Designing an antibody Fv against SpoIIID

SpoIIID is a bacterial transcriptional regulator of sporulation. The site is mostly helical, mixing aromatic side chains with several arginines and a glutamate. Every structure and binding effect here is predicted in silico, not measured.

Target: MQDYIEQRVVEIGKYILATRATVRQVARFFGVSKSTVHKDVTDRLPRINQKMAKEVKKVLEHNKAERHLRGGEATRQKFLRLRQKST

Starting Fv: VH: QVQLQQSGGGSVKPGGSLKLSCSASGFNIAATIMSWVRQTPEKRLEWVASMYLSGSAKYPDTVKGRFTISRDTVKNIVYLQMSSLRSEDTAMYYCVRRSVLSSYWGQGTTVTVSS VL: DVLLTQTPLSLPVSLGEQASISCRSSQSLLDDDYPFFFEWYLQKPGQSPKLLIYKASSRASGVPDRFSGSGSGTDFTLKISRVEAEDLGIYYCFQHFGTPLTFGGGTKLEIK

Computed backbone of the complex, before any changes:
Amino acid sequence: MQDYIEQRVVEIGKYILATRATVRQVARFFGVSKSTVHKDVTDRLPRINQKMAKEVKKVLEHNKAERHLRGGEATRQKFLRLRQKST
Amino acid sequence: QVQLQQSGGGSVKPGGSLKLSCSASGFNIAATIMSWVRQTPEKRLEWVASMYLSGSAKYPDTVKGRFTISRDTVKNIVYLQMSSLRSEDTAMYYCVRRSVLSSYWGQGTTVTVSS
Amino acid sequence: DVLLTQTPLSLPVSLGEQASISCRSSQSLLDDDYPFFFEWYLQKPGQSPKLLIYKASSRASGVPDRFSGSGSGTDFTLKISRVEAEDLGIYYCFQHFGTPLTFGGGTKLEIK
């Protein structure tokens, strides 16, 4: 039982680092509550891997700041940059 | 390291039942999303079941009520119980681990439903 | 339900040519103004499907940079800048934005 929680927490951390997912997107992907995701990355992950927890926190803070600045032009410009990188 | 070993396929008549197994090694199935995806003879891919970390399951309407995904977290095995089978259920069935930046697919198990 | 329509069904190309595959969604796939839950898969002959592109434009691990994905809320494109023999197979678009999870009908890449 404890081993599965530790593995879940690490999988969630890896997913966030690889995809830059928001808490809501993580919850949707894994089928767990947003509060579970938050507890996993803020309380549990630091006890398992403090370095990963710090990097995950940076991603989540960036996502919150980006959402706050969300506007038609800012969102459009980010999307266009991602399309240019893909081509 | 990560392996998904499938078994339990075969031929049945319409109305029959089969139970597919997917034995996982190298990871804990309870910590990942496990899914079943089938490939029809026409090479269409169709999602048929997912098991989420909470133990809840989701299905498309085409199989809901006929198919049941389940798991044994001690043995690390995912199952697909298929009942009331129809000819349109004929496909290659894949067990799938949804993972970061990649997905791991089993080798596939053929299910044939014919008179 | 989200219907994904791929074109073309079959795509014959010469080695070294560019290939382009389209996928159209019946509904917008934007999540916070980004198609986060849109992917491309490749199934090579005799193999299981493998993830090629996630988040519409991000290459999966080990995928060469000749593969690129782009798209908006309903229209998505996969491009291969220089087709190689190892690129043969069936390409599928996929969405996990909503339930049921759905795949496109597939595009078979054939080398001439």
């Amino acid at each position: 039982m404890q081993d599965y929680i530790e593995q879940r927490v690490v999988e969630i951390g890896k997913y966030i680092l690889a995809t830059r997912a928001t808490v809501r997107q993580v919850a949707r992907f894994f089928g767990v509550s947003k509060s579970t995701v938050h507890k996993d990355v803020t309380d549990r992950l630091p006890r398992i891997n403090q370095k990963m927890a710090k990097e995950v926190k940076k991603v989540l803070e960036h996502n919150k700041a980006e959402r706050h600045l969300r506007g038609g032009e800012a969102t459009r410009q980010k999307f266009l940059r991602l399309r240019q990188k893909s081509t | 390291q990560v392996q998904l070993q499938q078994s339990g396929g075969g031929s049945v008549k319409p109305g029959g039942s089969l139970k597919l197994s997917c034995s996982a090694s190298g990871f804990n199935i309870a910590a990942t999303i496990m899914s079943w995806v089938r490939q029809t003879p026409e090479k269409r891919l169709e999602w048929v079941a997912s098991m989420y970390l909470s133990g809840s399951a989701k299905y498309p309407d085409t199989v809901k009520g006929r198919f049941t995904i389940s798991r044994d977290t001690v043995k690390n095995i995912v199952y697909l119980q298929m009942s009331s089978l129809r000819s349109e259920d004929t496909a290659m069935y894949y067990c799938v681990r949804r993972s970061v930046l990649s997905s791991y697919w089993g080798q596939g198990t053929t299910v044939t439903v014919s008179s | 339900d989200v219907l994904l329509t791929q074109t073309p069904l079959s795509l014959p190309v010469s080695l070294g040519e560019q290939a382009s595959i389209s996928c159209r969604s019946s509904q917008s796939l934007l999540d916070d103004d980004y198609p986060f839950f849109f992917e491309w898969y490749l199934q090579k002959p005799g193999q299981s499907p493998k993830l090629l592109i996630y988040k519409a434009s991000s290459r999966a691990s080990g995928v060469p940079d000749r593969f690129s994905g782009s798209g908006s809320g309903t229209d998505f494109t996969l491009k291969i800048s220089r087709v190689e023999a190892e690129d043969l197979g069936i390409y599928y678009c996929f969405q996990h934005f909503g339930t049921p999870l759905t795949f496109g009908g597939g595009t078979k890449l054939e080398i001439k």

H: and L: mark the binder's heavy and light chains, each numbered sequentially; unprefixed residues are the target's. The parent is the best design so far.

Consider H:F27L, H:Y52E and H:L53A, which together are predicted to improve binding. H:Tyr52 and H:Leu53 both lean on Phe30, with the leucine also reaching Arg8 and Val32. Their replacements touch less, but H:Ser54 gains a backbone hydrogen bond with Gly31, and H:Thr32 meets Phe30. Less bulk may let CDR-H2 approach the target's backbone. H:Leu27 only grazes Gln7, as the phenylalanine does. This design becomes the parent.

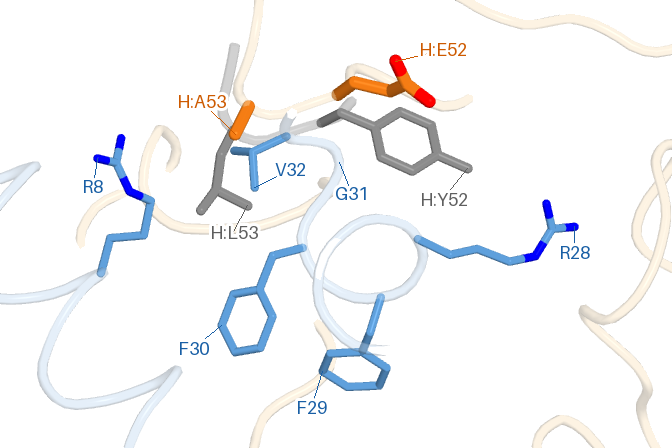
H:L53A and H:Y52E near Arg8, Phe30, Gly31 and Val32, with old side chains gray, new ones orange and target residues blue. Throughout, dashed lines are the polar contacts of just the one model drawn; a bond that most other predictions lack is treated as absent in the text.

Computed against the parent, H:V100M with L:Y54M is negative for binding. H:Val100 sits against Tyr15 and Ala18, whereas the longer methionine trades Ala18 for Lys14. Framework residue L:Tyr54 rests on Thr19, which methionine hardly reaches. Either change could loosen the fit along this helix.

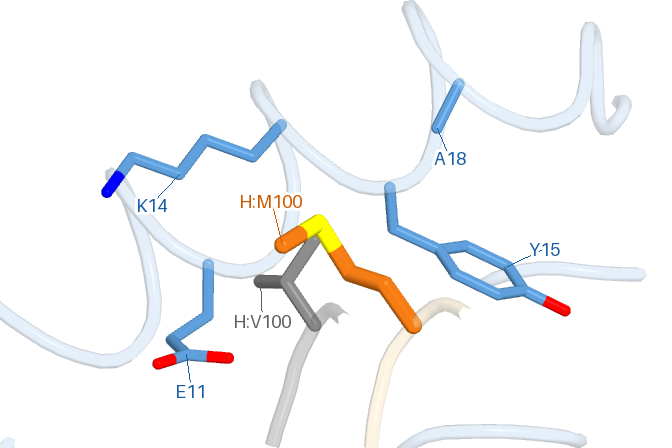
H:V100M beside Lys14, Tyr15 and Ala18.

H:A53H, H:L101M and L:F36L are expected to leave the Fv binding far less tightly. The histidine reaches Tyr4 and Val32 and hydrogen-bonds to Arg8, but the backbone bond between H:Ser54 and Gly31 disappears. In CDR-L1, leucine keeps the ring's contacts with Thr19 and Gln25 while losing Tyr15 and Ala21. H:Met101 remains marginal at Ala18. The new contacts apparently cannot repay the losses.

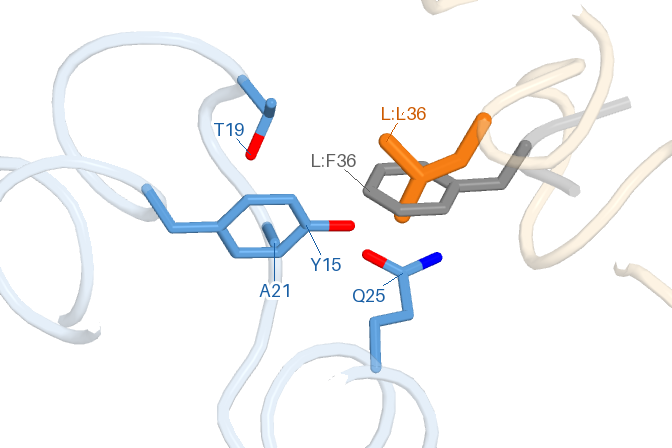
L:F36L among Tyr15, Thr19, Ala21 and Gln25.

With H:L27V, H:S54N and L:F36Y, predicted binding suffers. H:Asn54 loses the backbone bond to Gly31, and L:Tyr36 retains only Gln25, suggesting that the patch around Tyr15, Thr19 and Ala21 accommodates an added hydroxyl poorly. H:Val27 still just brushes Gln7.

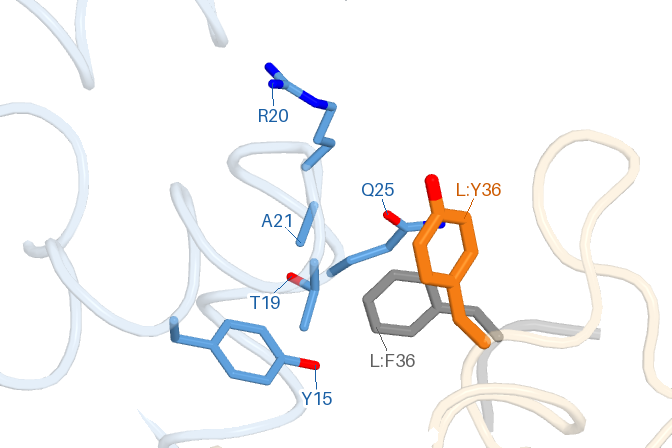
L:F36Y with Tyr15, Thr19, Ala21 and Gln25.

H:A31T and L:F37L, applied to the parent, yield a much looser binder in the model. Threonine keeps alanine's contacts with Gln7 and Arg8 and adds a hydrogen bond to Glu11, but nearby H:Asn28 loses Tyr4 and its backbone bond to Gln7. L:Phe37 spans Gln25 and Arg28, while leucine holds only Arg28. A disturbed CDR-H1, the missing ring or both may be responsible.

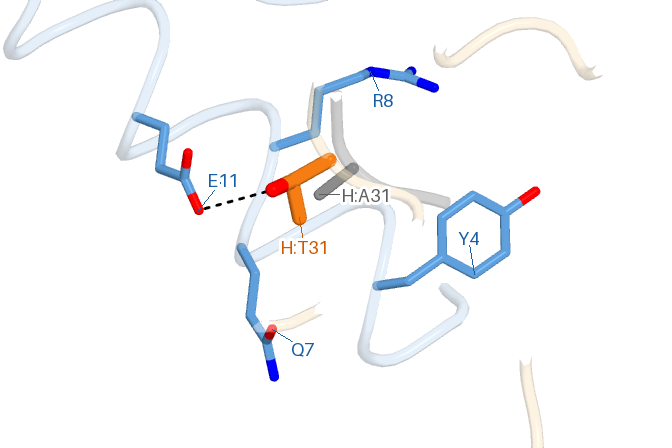
H:A31T near Tyr4, Gln7, Arg8 and Glu11.

The next change is H:E52V, L:D33P and L:T99E, and the predicted hold is far looser. Valine touches Gly31 as glutamate does, proline gains contact with Arg70, and L:Glu99, like the threonine, has no steady partner. Elsewhere, H:Thr32 leaves Phe30 and H:Asn28 leaves Tyr4. The contacts do not readily explain so large a drop.

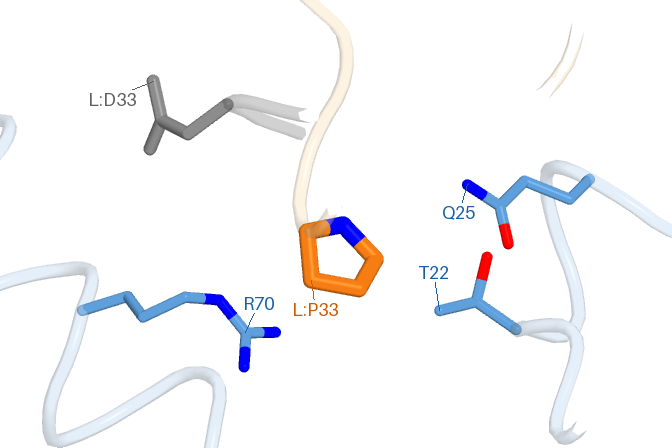
L:D33P near Thr22, Gln25 and Arg70, with the old binder laid onto the new pose.

Consider H:L27N with L:D32Y, which tends to improve computed binding. L:Asp32 forms a salt bridge with Arg24; tyrosine instead lies against Arg24 and Arg67, and aromatic rings often pair well with arginine's flat guanidinium group. H:Asn27 scarcely meets Gln7, like the leucine. Neither substitution can be credited alone, and both carry forward.

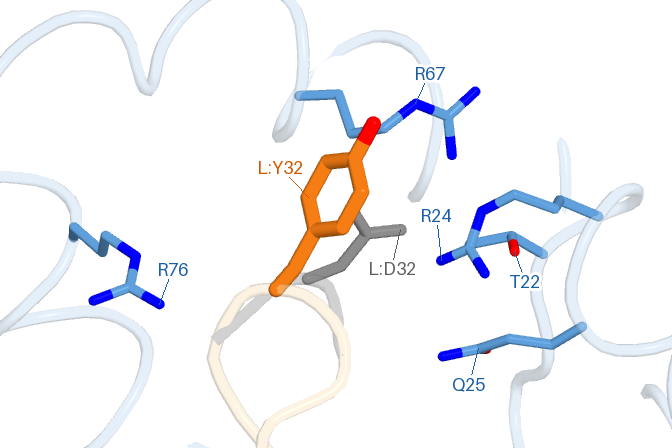
L:D32Y beside Arg24, Gln25 and Arg67.

Computed against this new parent, H:A31M with L:Y32R comes out negative for binding. Methionine adds Glu11 to alanine's contacts, but L:Arg32 puts a positive charge beside Arg24 and Arg67, making repulsion a likely contributor. H:Ser54 also loses a hydrogen bond to the Gly31 backbone.

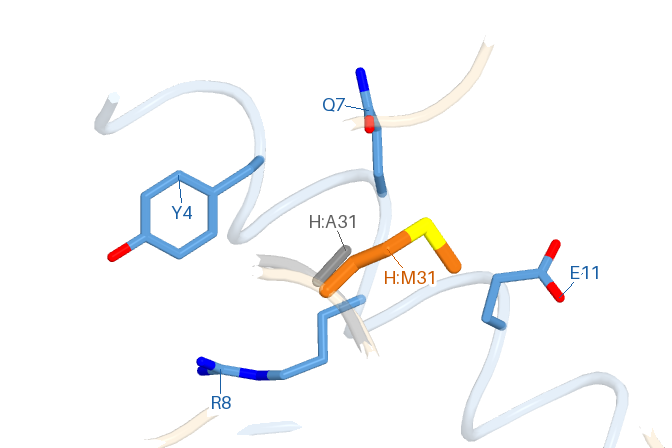
H:A31M beside Gln7, Arg8 and Glu11.

H:A53L and L:D31Y are predicted to leave the Fv binding much less tightly. In the parent, H:Ala53 bonds backbone to backbone with Phe30 and Gly31, while L:Asp31 forms a salt bridge with Arg24 and a hydrogen bond with Gln25. The variant cannot be placed reliably on the target, so crowding and lost charge pairing are only plausible explanations.

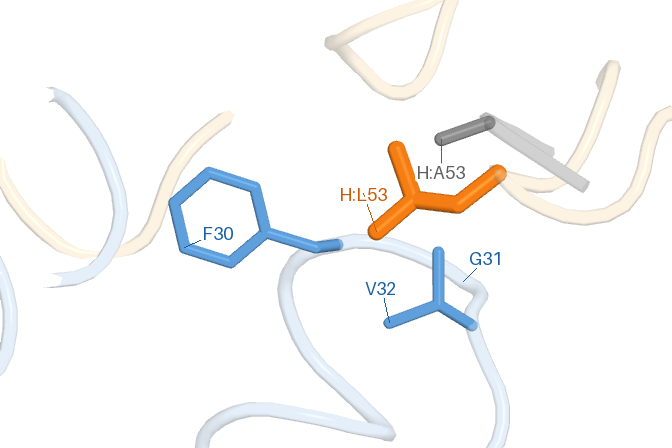
H:A53L near Phe30, Gly31 and Val32, with the variant laid onto the parent's pose.

As for H:L101K with L:Y34F, modelled binding suffers badly. H:Leu101 only skims Ala18, and neither its replacement nor either light-chain ring has a steady target contact. Yet the pose shifts, and H:Ala53 loses its backbone bond to Gly31. These positions may support the binding loops indirectly.

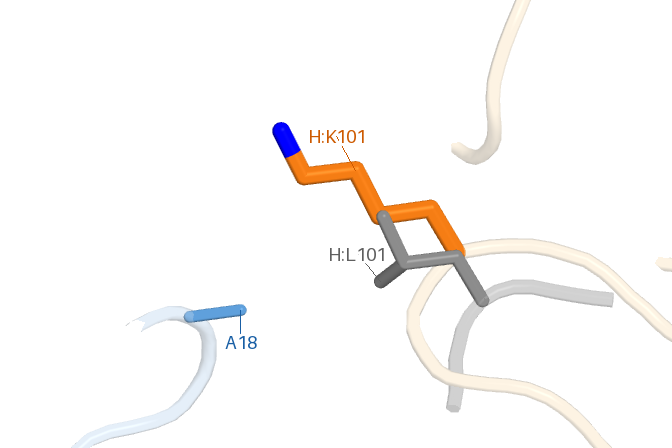
H:L101K near Ala18.

Applied to the parent, H:R97Y and L:F37S yield a far looser predicted binder. Tyrosine cannot reproduce the salt bridge from H:Arg97 in CDR-H3 to Glu11. Serine gives up the ring's contact with Gln25 and hardly reaches Arg28. Charge pairing and packing vanish together, so their shares are unclear.

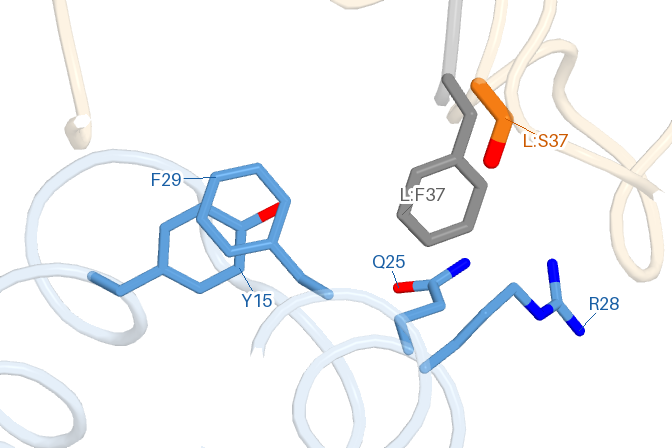
L:F37S beside Gln25, Arg28 and Phe29.

Make the substitutions H:I33V and L:Y32D, and the computed hold is tighter. Aspartate restores the salt bridge to Arg24. H:Ile33 touches Phe29, Phe30 and Gly31; valine keeps only Phe30, but H:Asn27 now meets Gln7 and hydrogen-bonds to Glu11, and H:Thr32 moves from Phe30 to Glu11. CDR-H1 may settle better around the smaller residue, although H:Ala53 loses its bond to Gly31. This design becomes the parent.

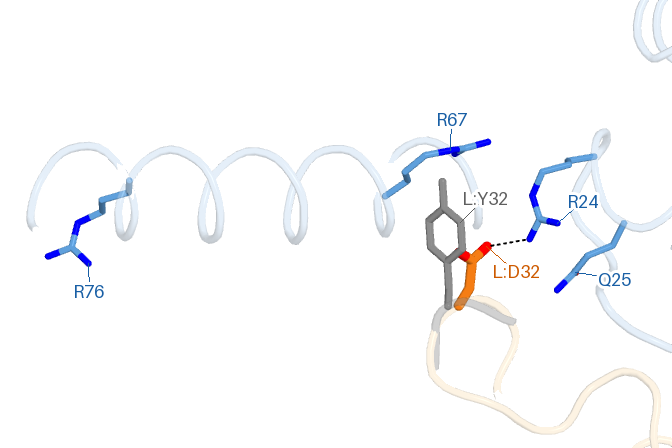
L:Y32D near Arg24, Gln25 and Arg67.

Consider H:N27Q with H:E52Q, which is expected to worsen binding. H:Gln27 still hydrogen-bonds to Glu11 but lies against it instead of Gln7. H:Gln52 keeps the Gly31 contact. Losing a negative charge against an arginine-rich site may matter, though the contacts show no salt bridge from H:Glu52.

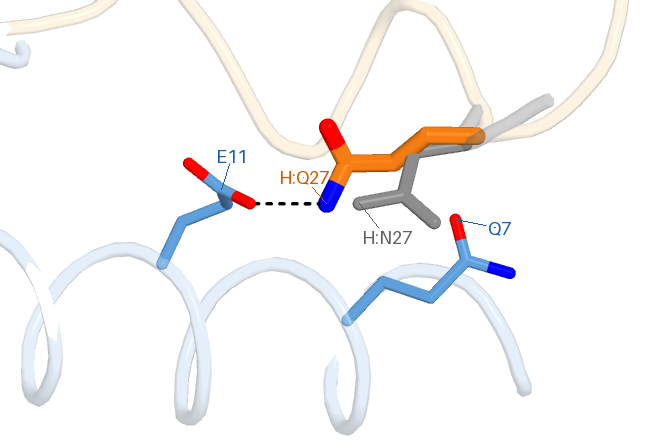
H:N27Q with Gln7 and Glu11.

Computed against the parent, H:N27S, L:D32N and L:H96N are about flat for binding. Serine loses the Glu11 hydrogen bond, and L:Asn32 loses the Arg24 salt bridge. In CDR-L3, L:Asn96 exchanges histidine's contact with Phe29 for hydrogen bonding to Arg28, while L:Phe37 picks up Phe29. Gains and losses may cancel, and the parent stays.

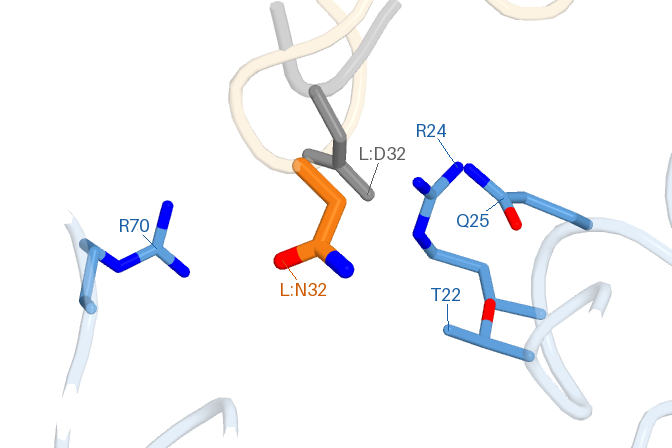
L:D32N near Thr22, Arg24, Gln25 and Arg70.

In the model, H:A30M and L:F37N leave the Fv binding less tightly. Methionine touches Tyr4 just as alanine does, but L:Asn37 lets go of Gln25 and Arg28. Glu11 regains its salt bridge with H:Arg97 while losing H:Asn27. The result again suggests that the L:Phe37 ring is useful.

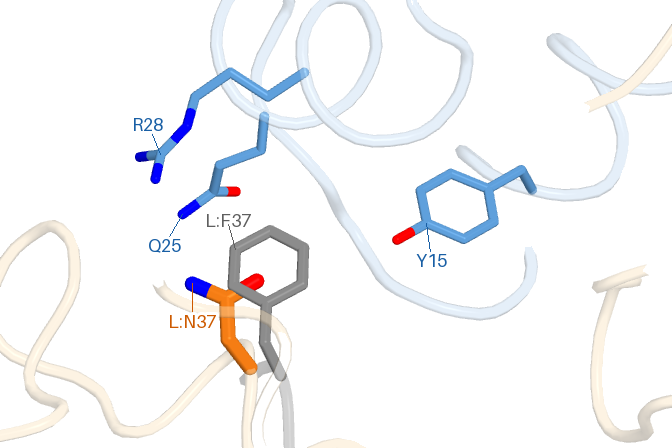
L:F37N near Tyr15, Gln25 and Arg28.

With H:N28V and L:D32G, predicted binding suffers. H:Asn28 rests on Tyr4 and makes a backbone hydrogen bond to Gln7, and L:Asp32 pairs with Arg24; neither replacement holds a steady contact. The neighbours loosen too, as H:Asn27 loses Gln7 and Glu11 and L:Asp31 loses Arg28. Both ends of the interface appear to fray.

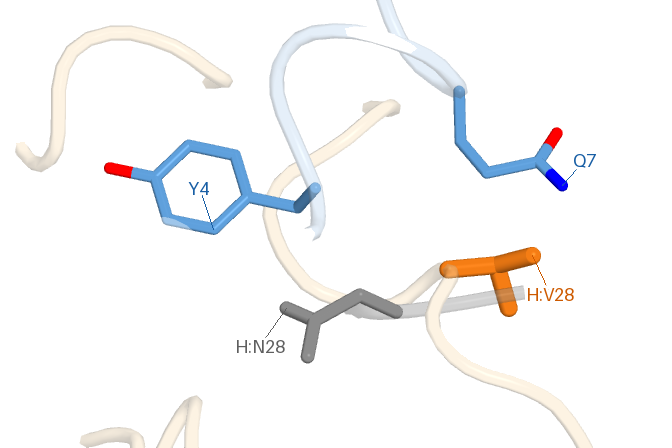
H:N28V beside Tyr4 and Gln7.

The best design overall carries H:F27N, H:I33V, H:Y52E and H:L53A, with the light chain back at its starting sequence. It is predicted to bind far better than the start, and its interface is modelled with confidence.

Final Fv: VH: QVQLQQSGGGSVKPGGSLKLSCSASGNNIAATVMSWVRQTPEKRLEWVASMEASGSAKYPDTVKGRFTISRDTVKNIVYLQMSSLRSEDTAMYYCVRRSVLSSYWGQGTTVTVSS VL: DVLLTQTPLSLPVSLGEQASISCRSSQSLLDDDYPFFFEWYLQKPGQSPKLLIYKASSRASGVPDRFSGSGSGTDFTLKISRVEAEDLGIYYCFQHFGTPLTFGGGTKLEIK

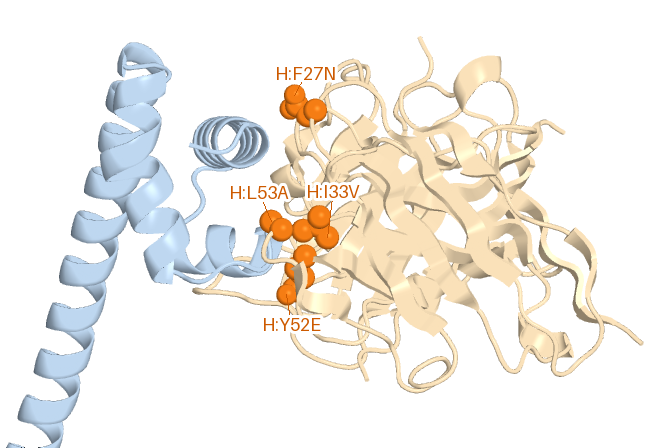
The final complex, with the target pale blue, the binder pale orange and side chains that differ from the start as orange spheres.

Because the substitutions come in groups, the preferences at single positions are inferences. On the heavy chain, the predictions favor small H:Ala53 and H:Ser54, whose backbones bond to Phe30 and Gly31, flanked by H:Glu52 and H:Val33. Along the helix bearing Tyr4, Gln7, Arg8 and Glu11, they favor polar H:Asn27 and H:Asn28 with compact H:Ala30 and H:Ala31. In CDR-H3, they favor keeping positive H:Arg97 and hydrophobic H:Val100 and H:Leu101.

On the light chain, they favor aromatic L:Phe36, L:Phe37 and L:Tyr54 over the surface from Tyr15 to Arg28, and acidic L:Asp31 facing Arg24 and Arg28. L:Asp32 is more negotiable, since tyrosine and asparagine each appear in designs that hold up. The predictions argue against adding bulk at H:Ala53, replacing the CDR-L1 phenylalanines or placing a positive charge beside Arg24.